Point mutations in a nanobody against a Pseudofrankia VOC domain protein

The target was a VOC domain-containing protein from an unclassified Pseudofrankia, possibly just one domain of it. Every structure and outcome here came from computational prediction of the interface, not from measurement.

Target sequence: MQLPKELGDIPVTFTHFCYLTRDLEHSTASLRALGVRDLERVDFGMGVYVIAELPNGAGMAGEASPGALRIELLSPTSEGNIYSDHLARYGPGLHHIGILVPDFDQYLEAFTKAGCEIVFDMQREALVAAADSVDGASKDAFLENHPTYKMCYLDCSAVGFPTIEMVSL

Starting nanobody: QVQLVESGGGLVRPGGSLRLSCAASGSSLIFDFMGWYRQAPGKQRELVARITFSGYTNYADSVKGRFTISRDNAKNAVYLQMNSLKPEDTAVYYCNAGFPFAPVLDYWGQGTQVTVSS

Structure prediction before any mutation:
């Protein structure tokens, strides 16, 4: 699926791929064996994930490659959420592609018009889970400091595209 | 442990300039975004400028044309060039950086005071 043309002058920032795994340690070790070295571990209450940057052999000197490939390896630790449901139905594999957009409502309208559907609005639930996993951080403090933050998952399967995690600041 | 350290604040006369710097340590990943917020006494913290790792920028309307944000991804650092400063720019300026898809990874500096006064 191509981005809507009316949005072509305001670029979307691709941020990551999310892969679900039943065994985070094994999957992480496999990435390290392939030479991935930049790993960050995050416990967010509903699961644990590792964020890794893939080596960019085509990177230009003095410029970060736009859309640098980041992999989020995620293993859910509880049942009844979007990640554990995916594992139960489809097994390990690609869950979503992440994008950062400059105008949430404009892009949401464009993707919905193209045939995508909102599957999950994680703005409140994700922050609740993250606050439980972070020392002393208030779930409300993030939203107070980032009042325009919005996030959703979009099911784009009807138009032949993977699930999109869309975030704006 | 991730730390953001600001520098470059101070006292300046109206019409003057300052350059704020913020350097990150303890992160093995380049932040998806870095930015500057400010908080004046009795007001909520507000966005001043933000820049993504790909270079896309956002500015508050009150600073457009006077302030310029830039970043150095190799150093994981962000800068704010503040020109034509006005008394209403007086505030504590905070460096902020993170990953929008992992809101728990929302990092803030301790702040640096900018005072614009005759």
């Amino acid at each position: 699926m191509q981005l809507p043309k009316e949005l072509g002058d305001i670029p979307v920032t691709f941020t990551h791929f999310c892969y679900l795994t039943r065994d985070l340690e094994h999957s992480t070790a496999s990435l390290r064996a392939l030479g991935v070295r930049d790993l960050e571990r995050v416990d967010f209450g509903m699961g644990v994930y590792v964020i890794a940057e893939l080596p960019n052999g085509a990177g230009m000197a003095g410029e970060a490659s736009p859309g640098a490939l980041r992999i989020e390896l995620l293993s859910p630790t509880s049942e009844g959420n979007i990640y554990s449901d995916h594992l139960a139905r489809y097994g390990p594999g690609l869950h979503h592609i992440g994008i950062l957009v400059p105008d949430f409502d404009q892009y949401l309208e464009a993707f919905t018009k193209a045939g995508c559907e909102i599957v999950f609005d994680m703005q409140r639930e994700a922050l609740v889970a993250a606050a439980d996993s972070v020392d002393g951080a208030s779930k409300d403090a993030f939203l107070e400091n980032h009042p325009t933050y919005k996030m959703c998952y979009l099911d784009c399967s009807a138009v032949g595209f993977p699930t999109i995690e869309m975030v704006s600041l | 442990q991730v730390q953001l350290v600001e520098s470059g604040g101070g006292l300046v006369r109206p019409g003057g300039s300052l350059r704020l710097s913020c350097a990150a340590s303890g992160s093995s990943l380049i932040f998806d975004f870095m930015g500057w917020y400010r908080q004046a006494p009795g007001k909520q913290r507000e966005l001043v400028a933000r820049i993504t790792f790909s270079g896309y920028t956002n500015y508050a309307d009150s600073v457009k044309g006077r302030f310029t944000i830039s970043r150095d991804n190799a150093k994981n650092a962000v800068y704010l060039q503040m020109n034509s400063l006005k008394p209403e720019d007086t505030a504590v300026y905070y460096c902020n950086a993170g990953f929008p898809f992992a809101p728990v990874l929302d990092y803030w500096g301790q702040g640096t005071q900018v005072t614009v006064s005759s």

Residues are numbered sequentially along each chain, not by an antibody scheme. The nanobody's CDR3 lay across the target's strands, with Pro100 against target Leu100, Val167 and Leu169, and Phe101 against Thr15 and His16. In CDR1, Asp32 formed a salt bridge with target Arg70, while CDR2 reached target Pro11, Thr13 and Pro102. Each candidate carried one new mutation and was compared with the template, the best design up to that point.

1. With methionine in place of the nanobody's Pro103 in CDR3, predicted binding persisted about unchanged. Proline had rested on target Phe142, whereas the longer methionine reached Leu127 and Ala131. Nanobody Ala102 gained a backbone hydrogen bond to target Glu165, but Tyr37 and Pro100 lost their bonds to target His146 and Tyr149. Gains and losses apparently cancelled, and the template stayed.

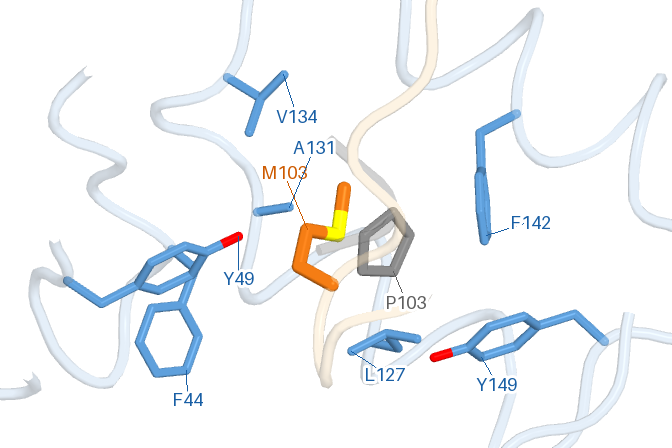
Methionine in place of Pro103, with the old side chain gray, the new one orange, and target residues including Leu127, Ala131 and Phe142 blue. Throughout, dashed lines are the polar contacts of just the one model drawn; the description keeps to bonds found in a majority of the models.

2. With glutamine in place of Phe101 in CDR3, predicted affinity decreased sharply. The ring had packed against target Thr15 and His16, and the candidate could not be placed reliably on the target. A flexible, polar amide was probably a poor substitute for that broad nonpolar face.

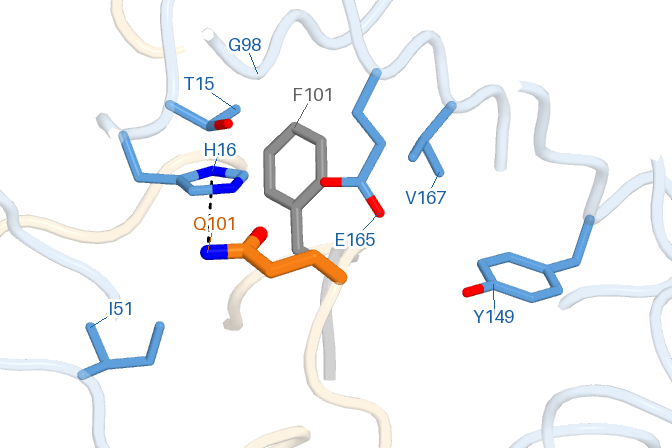
Glutamine in place of Phe101, with target Thr15, His16 and Ile51.

3. Given asparagine in place of Pro100 in CDR3, the nanobody was expected to bind far less tightly. Proline had nestled against target Leu100, Val167 and Leu169, its backbone hydrogen-bonded to Tyr149. No dependable binding arrangement emerged for asparagine, which plausibly suited this greasy patch poorly and left the loop less rigid.

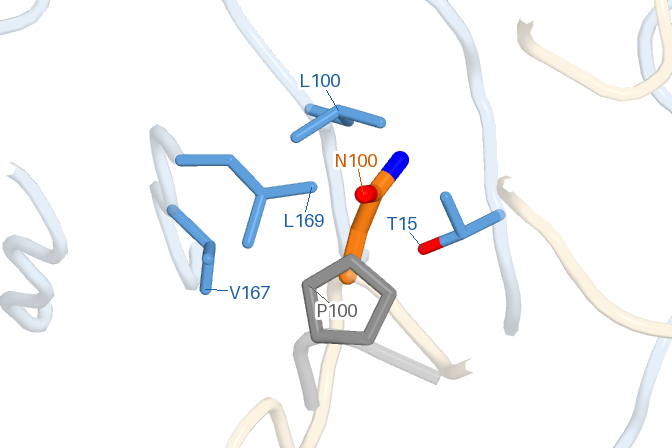
Asparagine in place of Pro100, laid onto the template's pose, with target Leu100, Val167 and Leu169.

4. With arginine in place of the same Pro100, modelled binding moved steeply downward. Again, the complex was too uncertain to show new contacts. Both substitutions suggested that this hydrophobic site preferred a compact, nonpolar residue to a polar or charged one.

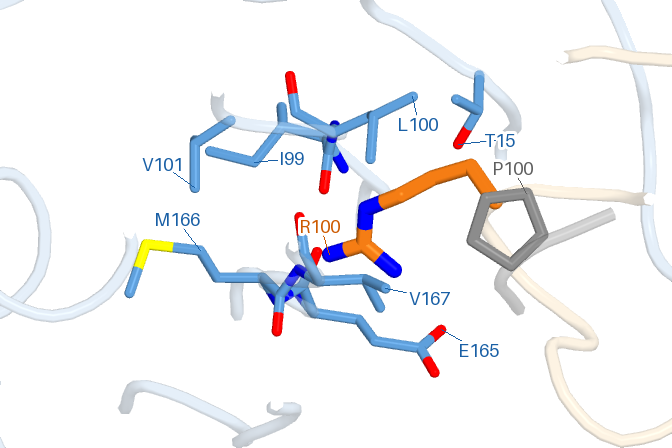
Arginine in place of Pro100, laid onto the template's pose, with target Thr15, Leu100 and Val167.

5. Glutamine in place of Asp106 in CDR3 left the nanobody about as sticky as the template in the prediction. Aspartate had touched target Phe142 and hydrogen-bonded to His146. Glutamine kept the packing, but both it and nanobody Tyr37 lacked a bond to His146. Those bonds thus seemed dispensable here, though the mutation was not adopted.

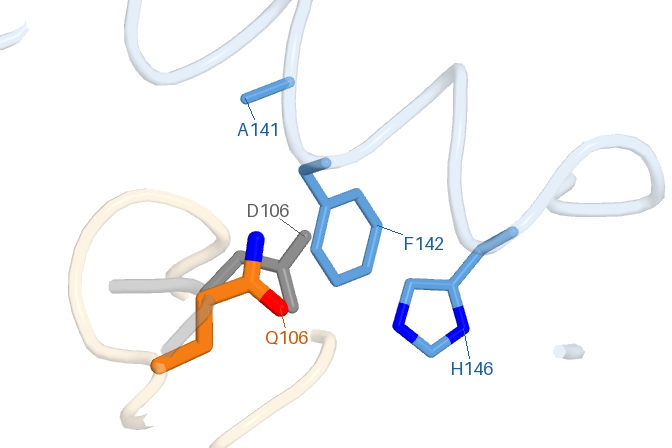
Glutamine in place of Asp106, with target Phe142 and His146.

6. Engineered into CDR2, tryptophan in place of Ser54 greatly loosened predicted binding. Serine had only grazed target Thr13, and the candidate had no trustworthy pose. A light contact need not mean spare room, and the bulky indole may have crowded the target.

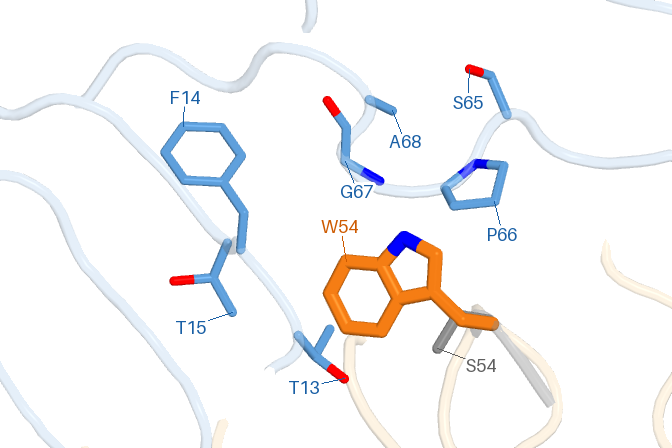
Tryptophan in place of Ser54, laid onto the template's pose, with target Thr13, Phe14 and Pro66.

7. When arginine was put in place of Tyr56 in CDR2, the predicted interaction weakened drastically. Tyrosine had lain against target Pro11 and Pro102, while the candidate's position remained unresolved. Aromatic rings stack well on prolines, and a flexible, charged chain probably could not reproduce that fit.

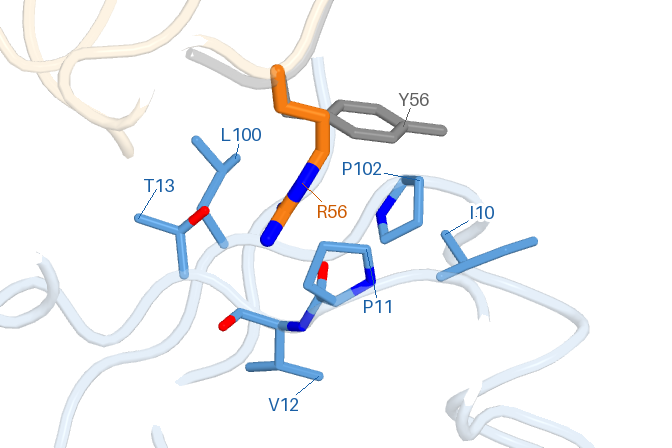
Arginine in place of Tyr56, laid onto the template's pose, with target Pro11 and Pro102.

8. With phenylalanine in place of Ser54, computed affinity decreased, though less severely than with tryptophan. Serine's glancing contact with target Thr13 again gave way to an uncertain complex. Both results were consistent with limited space for a ring.

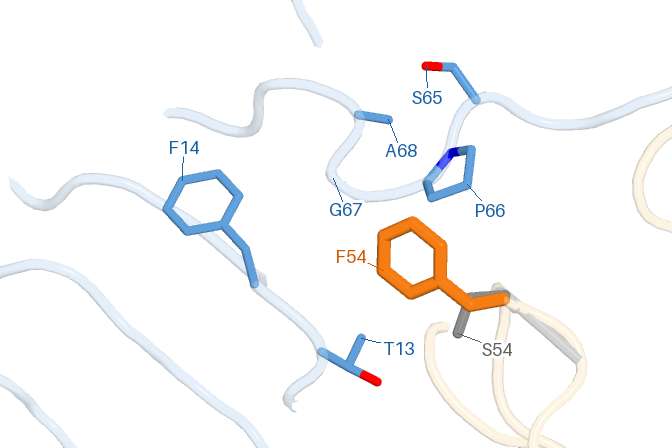
Phenylalanine in place of Ser54, laid onto the template's pose, with target Thr13, Phe14 and Pro66.

9. Carrying histidine in place of Asp106, the nanobody was predicted to bind less tightly. Histidine still packed on target Phe142 but made no hydrogen bond to His146. Glutamine had lost that bond without penalty, so the contacts alone did not explain the decline. The stiffer ring may have fitted less comfortably.

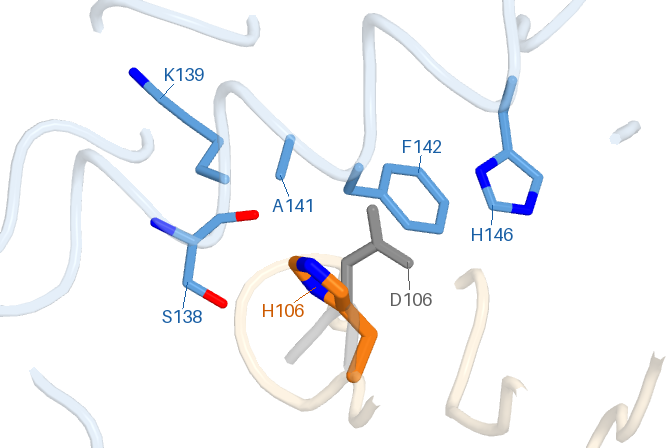
Histidine in place of Asp106, with target Phe142 and His146.

10. With glycine in place of Asp106, modelled binding moved downward. Without a side chain, the position lost both target Phe142 and His146 and made no consistent contact. Glycine may also have made the end of CDR3 more mobile.

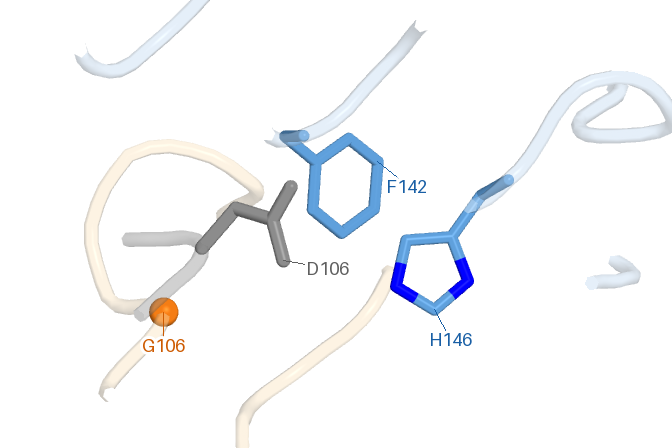
Glycine in place of Asp106, with target Phe142 and His146.

11. Tryptophan in place of Ala102 in CDR3 made the nanobody no more or less sticky, by prediction. Alanine had touched target Tyr49. The indole added His16, Ile51, Arg70 and Glu72, hydrogen-bonding to the last, while nanobody Phe101 took over from Pro100 against target Leu100. There was evidently room, but broader contact brought no clear benefit, and alanine stayed.

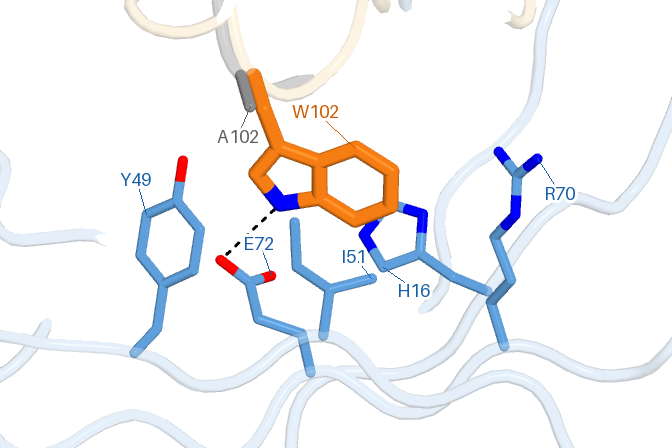
Tryptophan in place of Ala102, with target His16, Tyr49, Ile51, Arg70 and Glu72.

12. Introduced into CDR1, lysine in place of Ser28 roughly preserved predicted binding. Serine had brushed target Asp38, Leu39 and Glu40. Lysine packed against Asp38 but formed no salt bridge, which may be why its positive charge earned nothing beside these acids. The template was unchanged.

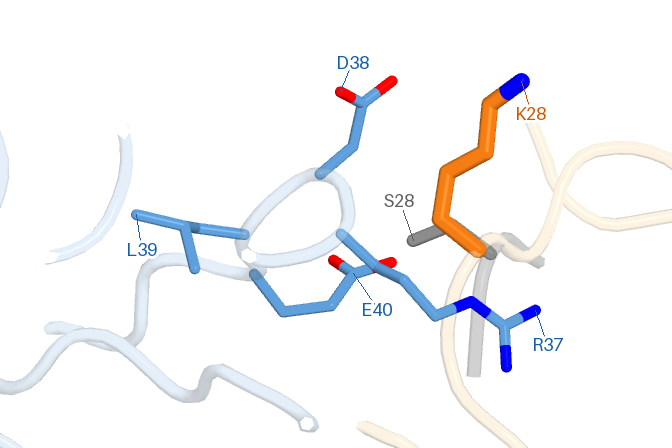
Lysine in place of Ser28, with target Asp38, Leu39 and Glu40.

13. When lysine was put in place of Phe101, the computed interaction weakened. The ring's packing on target Thr15 and His16 became packing on His16, Tyr49 and Glu72. Lysine also formed salt bridges with target Glu72 and Glu165 and hydrogen bonds with Tyr153 and, through its backbone, Tyr149. Nanobody Ala102 lost target Tyr49. The new bonds perhaps failed to repay the cost of removing the ring and stripping water from a charge.

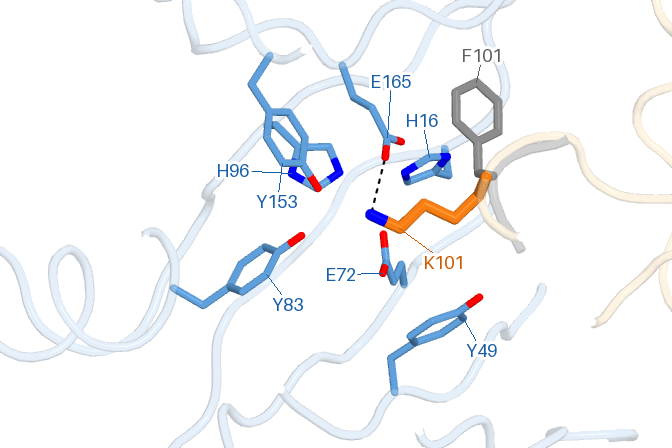
Lysine in place of Phe101, with target His16, Glu72, Tyr153 and Glu165.

14. With valine in place of Ile30 in CDR1, predicted affinity stayed put. The hydrogen bond to target Arg70 came from the backbone and survived, and nanobody Ser28 picked up target Arg37. Isoleucine's extra carbon seemed to matter little, and valine was not carried forward.

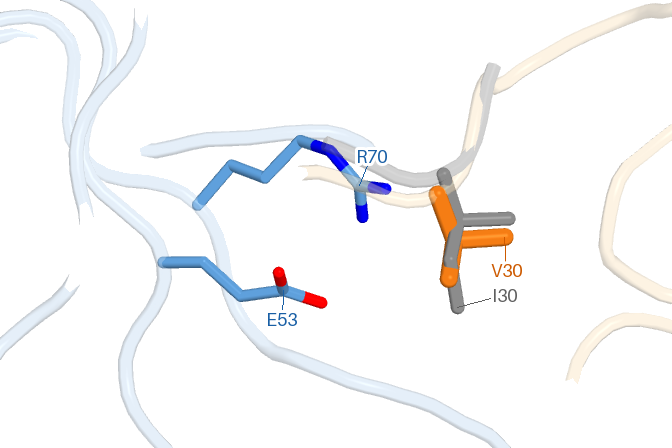
Valine in place of Ile30, with target Glu53 and Arg70.

15. Given glutamate in place of Asp106, the nanobody was expected to bind more tightly. Like aspartate, glutamate packed on target Phe142 and hydrogen-bonded to His146, so the contacts did not reveal the cause. Since similarly sized glutamine had brought no gain, the combination of longer reach and negative charge may have mattered. This candidate became the template.

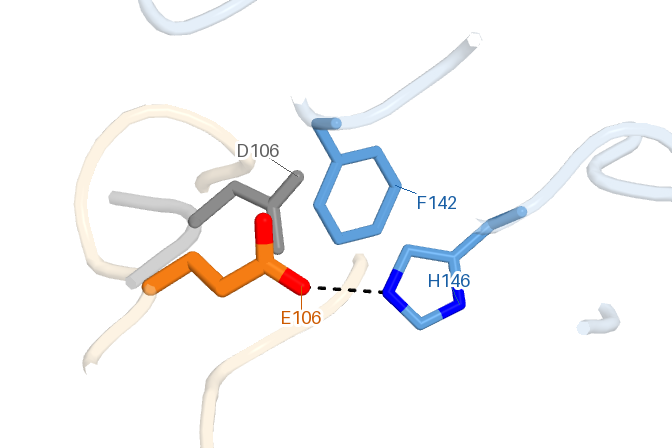
Glutamate in place of Asp106, with target Phe142 and His146.

16. With arginine in place of Phe33 in CDR1, modelled binding moved far downward from the new template. The ring had rested on target His146 and Leu169, and no convincing complex was found without it. A charged group was probably ill suited to covering the leucine, and Phe33 was retained.

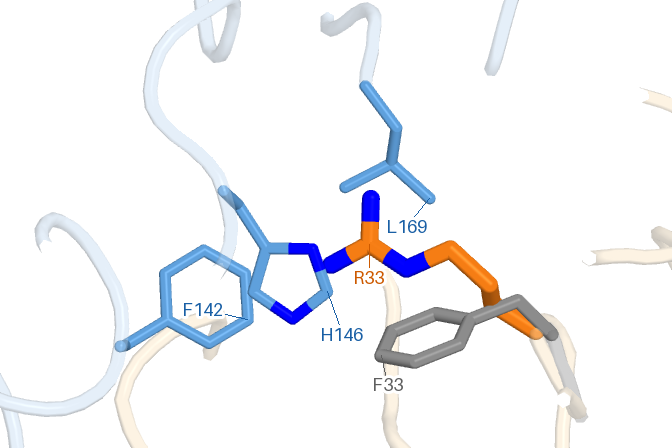
Arginine in place of Phe33, laid onto the template's pose, with target Phe142, His146 and Leu169.

17. Arginine in place of Ile30 rendered the nanobody stickier toward the target in the prediction. It kept the backbone hydrogen bonds that isoleucine made in this template to target Glu53 and Arg70, and added one to the backbone of Phe14. That bond, unavailable to isoleucine or valine, plausibly outweighed repulsion from the nearby positive Arg70. The mutation was kept.

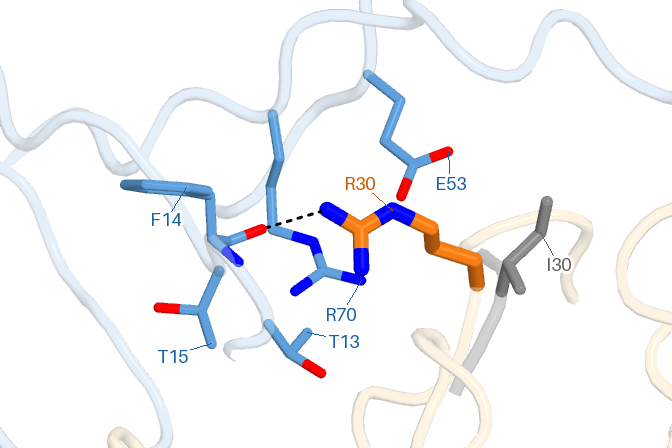
Arginine in place of Ile30, with target Phe14, Glu53 and Arg70.

The best design combined glutamate in place of Asp106 with arginine in place of Ile30. Its predicted binding was far better than the starting nanobody's, although confidence in the modelled interface was only moderate.

Final nanobody: QVQLVESGGGLVRPGGSLRLSCAASGSSLRFDFMGWYRQAPGKQRELVARITFSGYTNYADSVKGRFTISRDNAKNAVYLQMNSLKPEDTAVYYCNAGFPFAPVLEYWGQGTQVTVSS

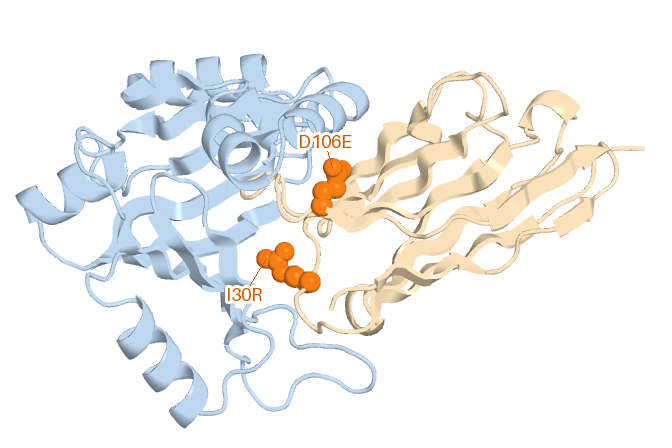
The whole final complex, with the target pale blue, the nanobody pale orange, and the side chains that differ from the start as orange spheres.

Against this target, the predictions favored a core of rings: the nanobody's Pro100 on target Leu100, Val167 and Leu169, Phe101 on Thr15 and His16, Phe33 on His146 and Leu169, and Tyr56 on Pro11 and Pro102. Around that core, they favored long, charged side chains with a hydrogen-bond partner in reach, namely glutamate at 106 for target His146 and arginine at 30 for the backbone of target Phe14. The substitutions at nanobody positions 28, 102 and 103 were tolerated without clear gain. The predictions argued against polar or charged replacements for the core rings, even with new salt bridges, against aromatic bulk at position 54, and against histidine or glycine at 106.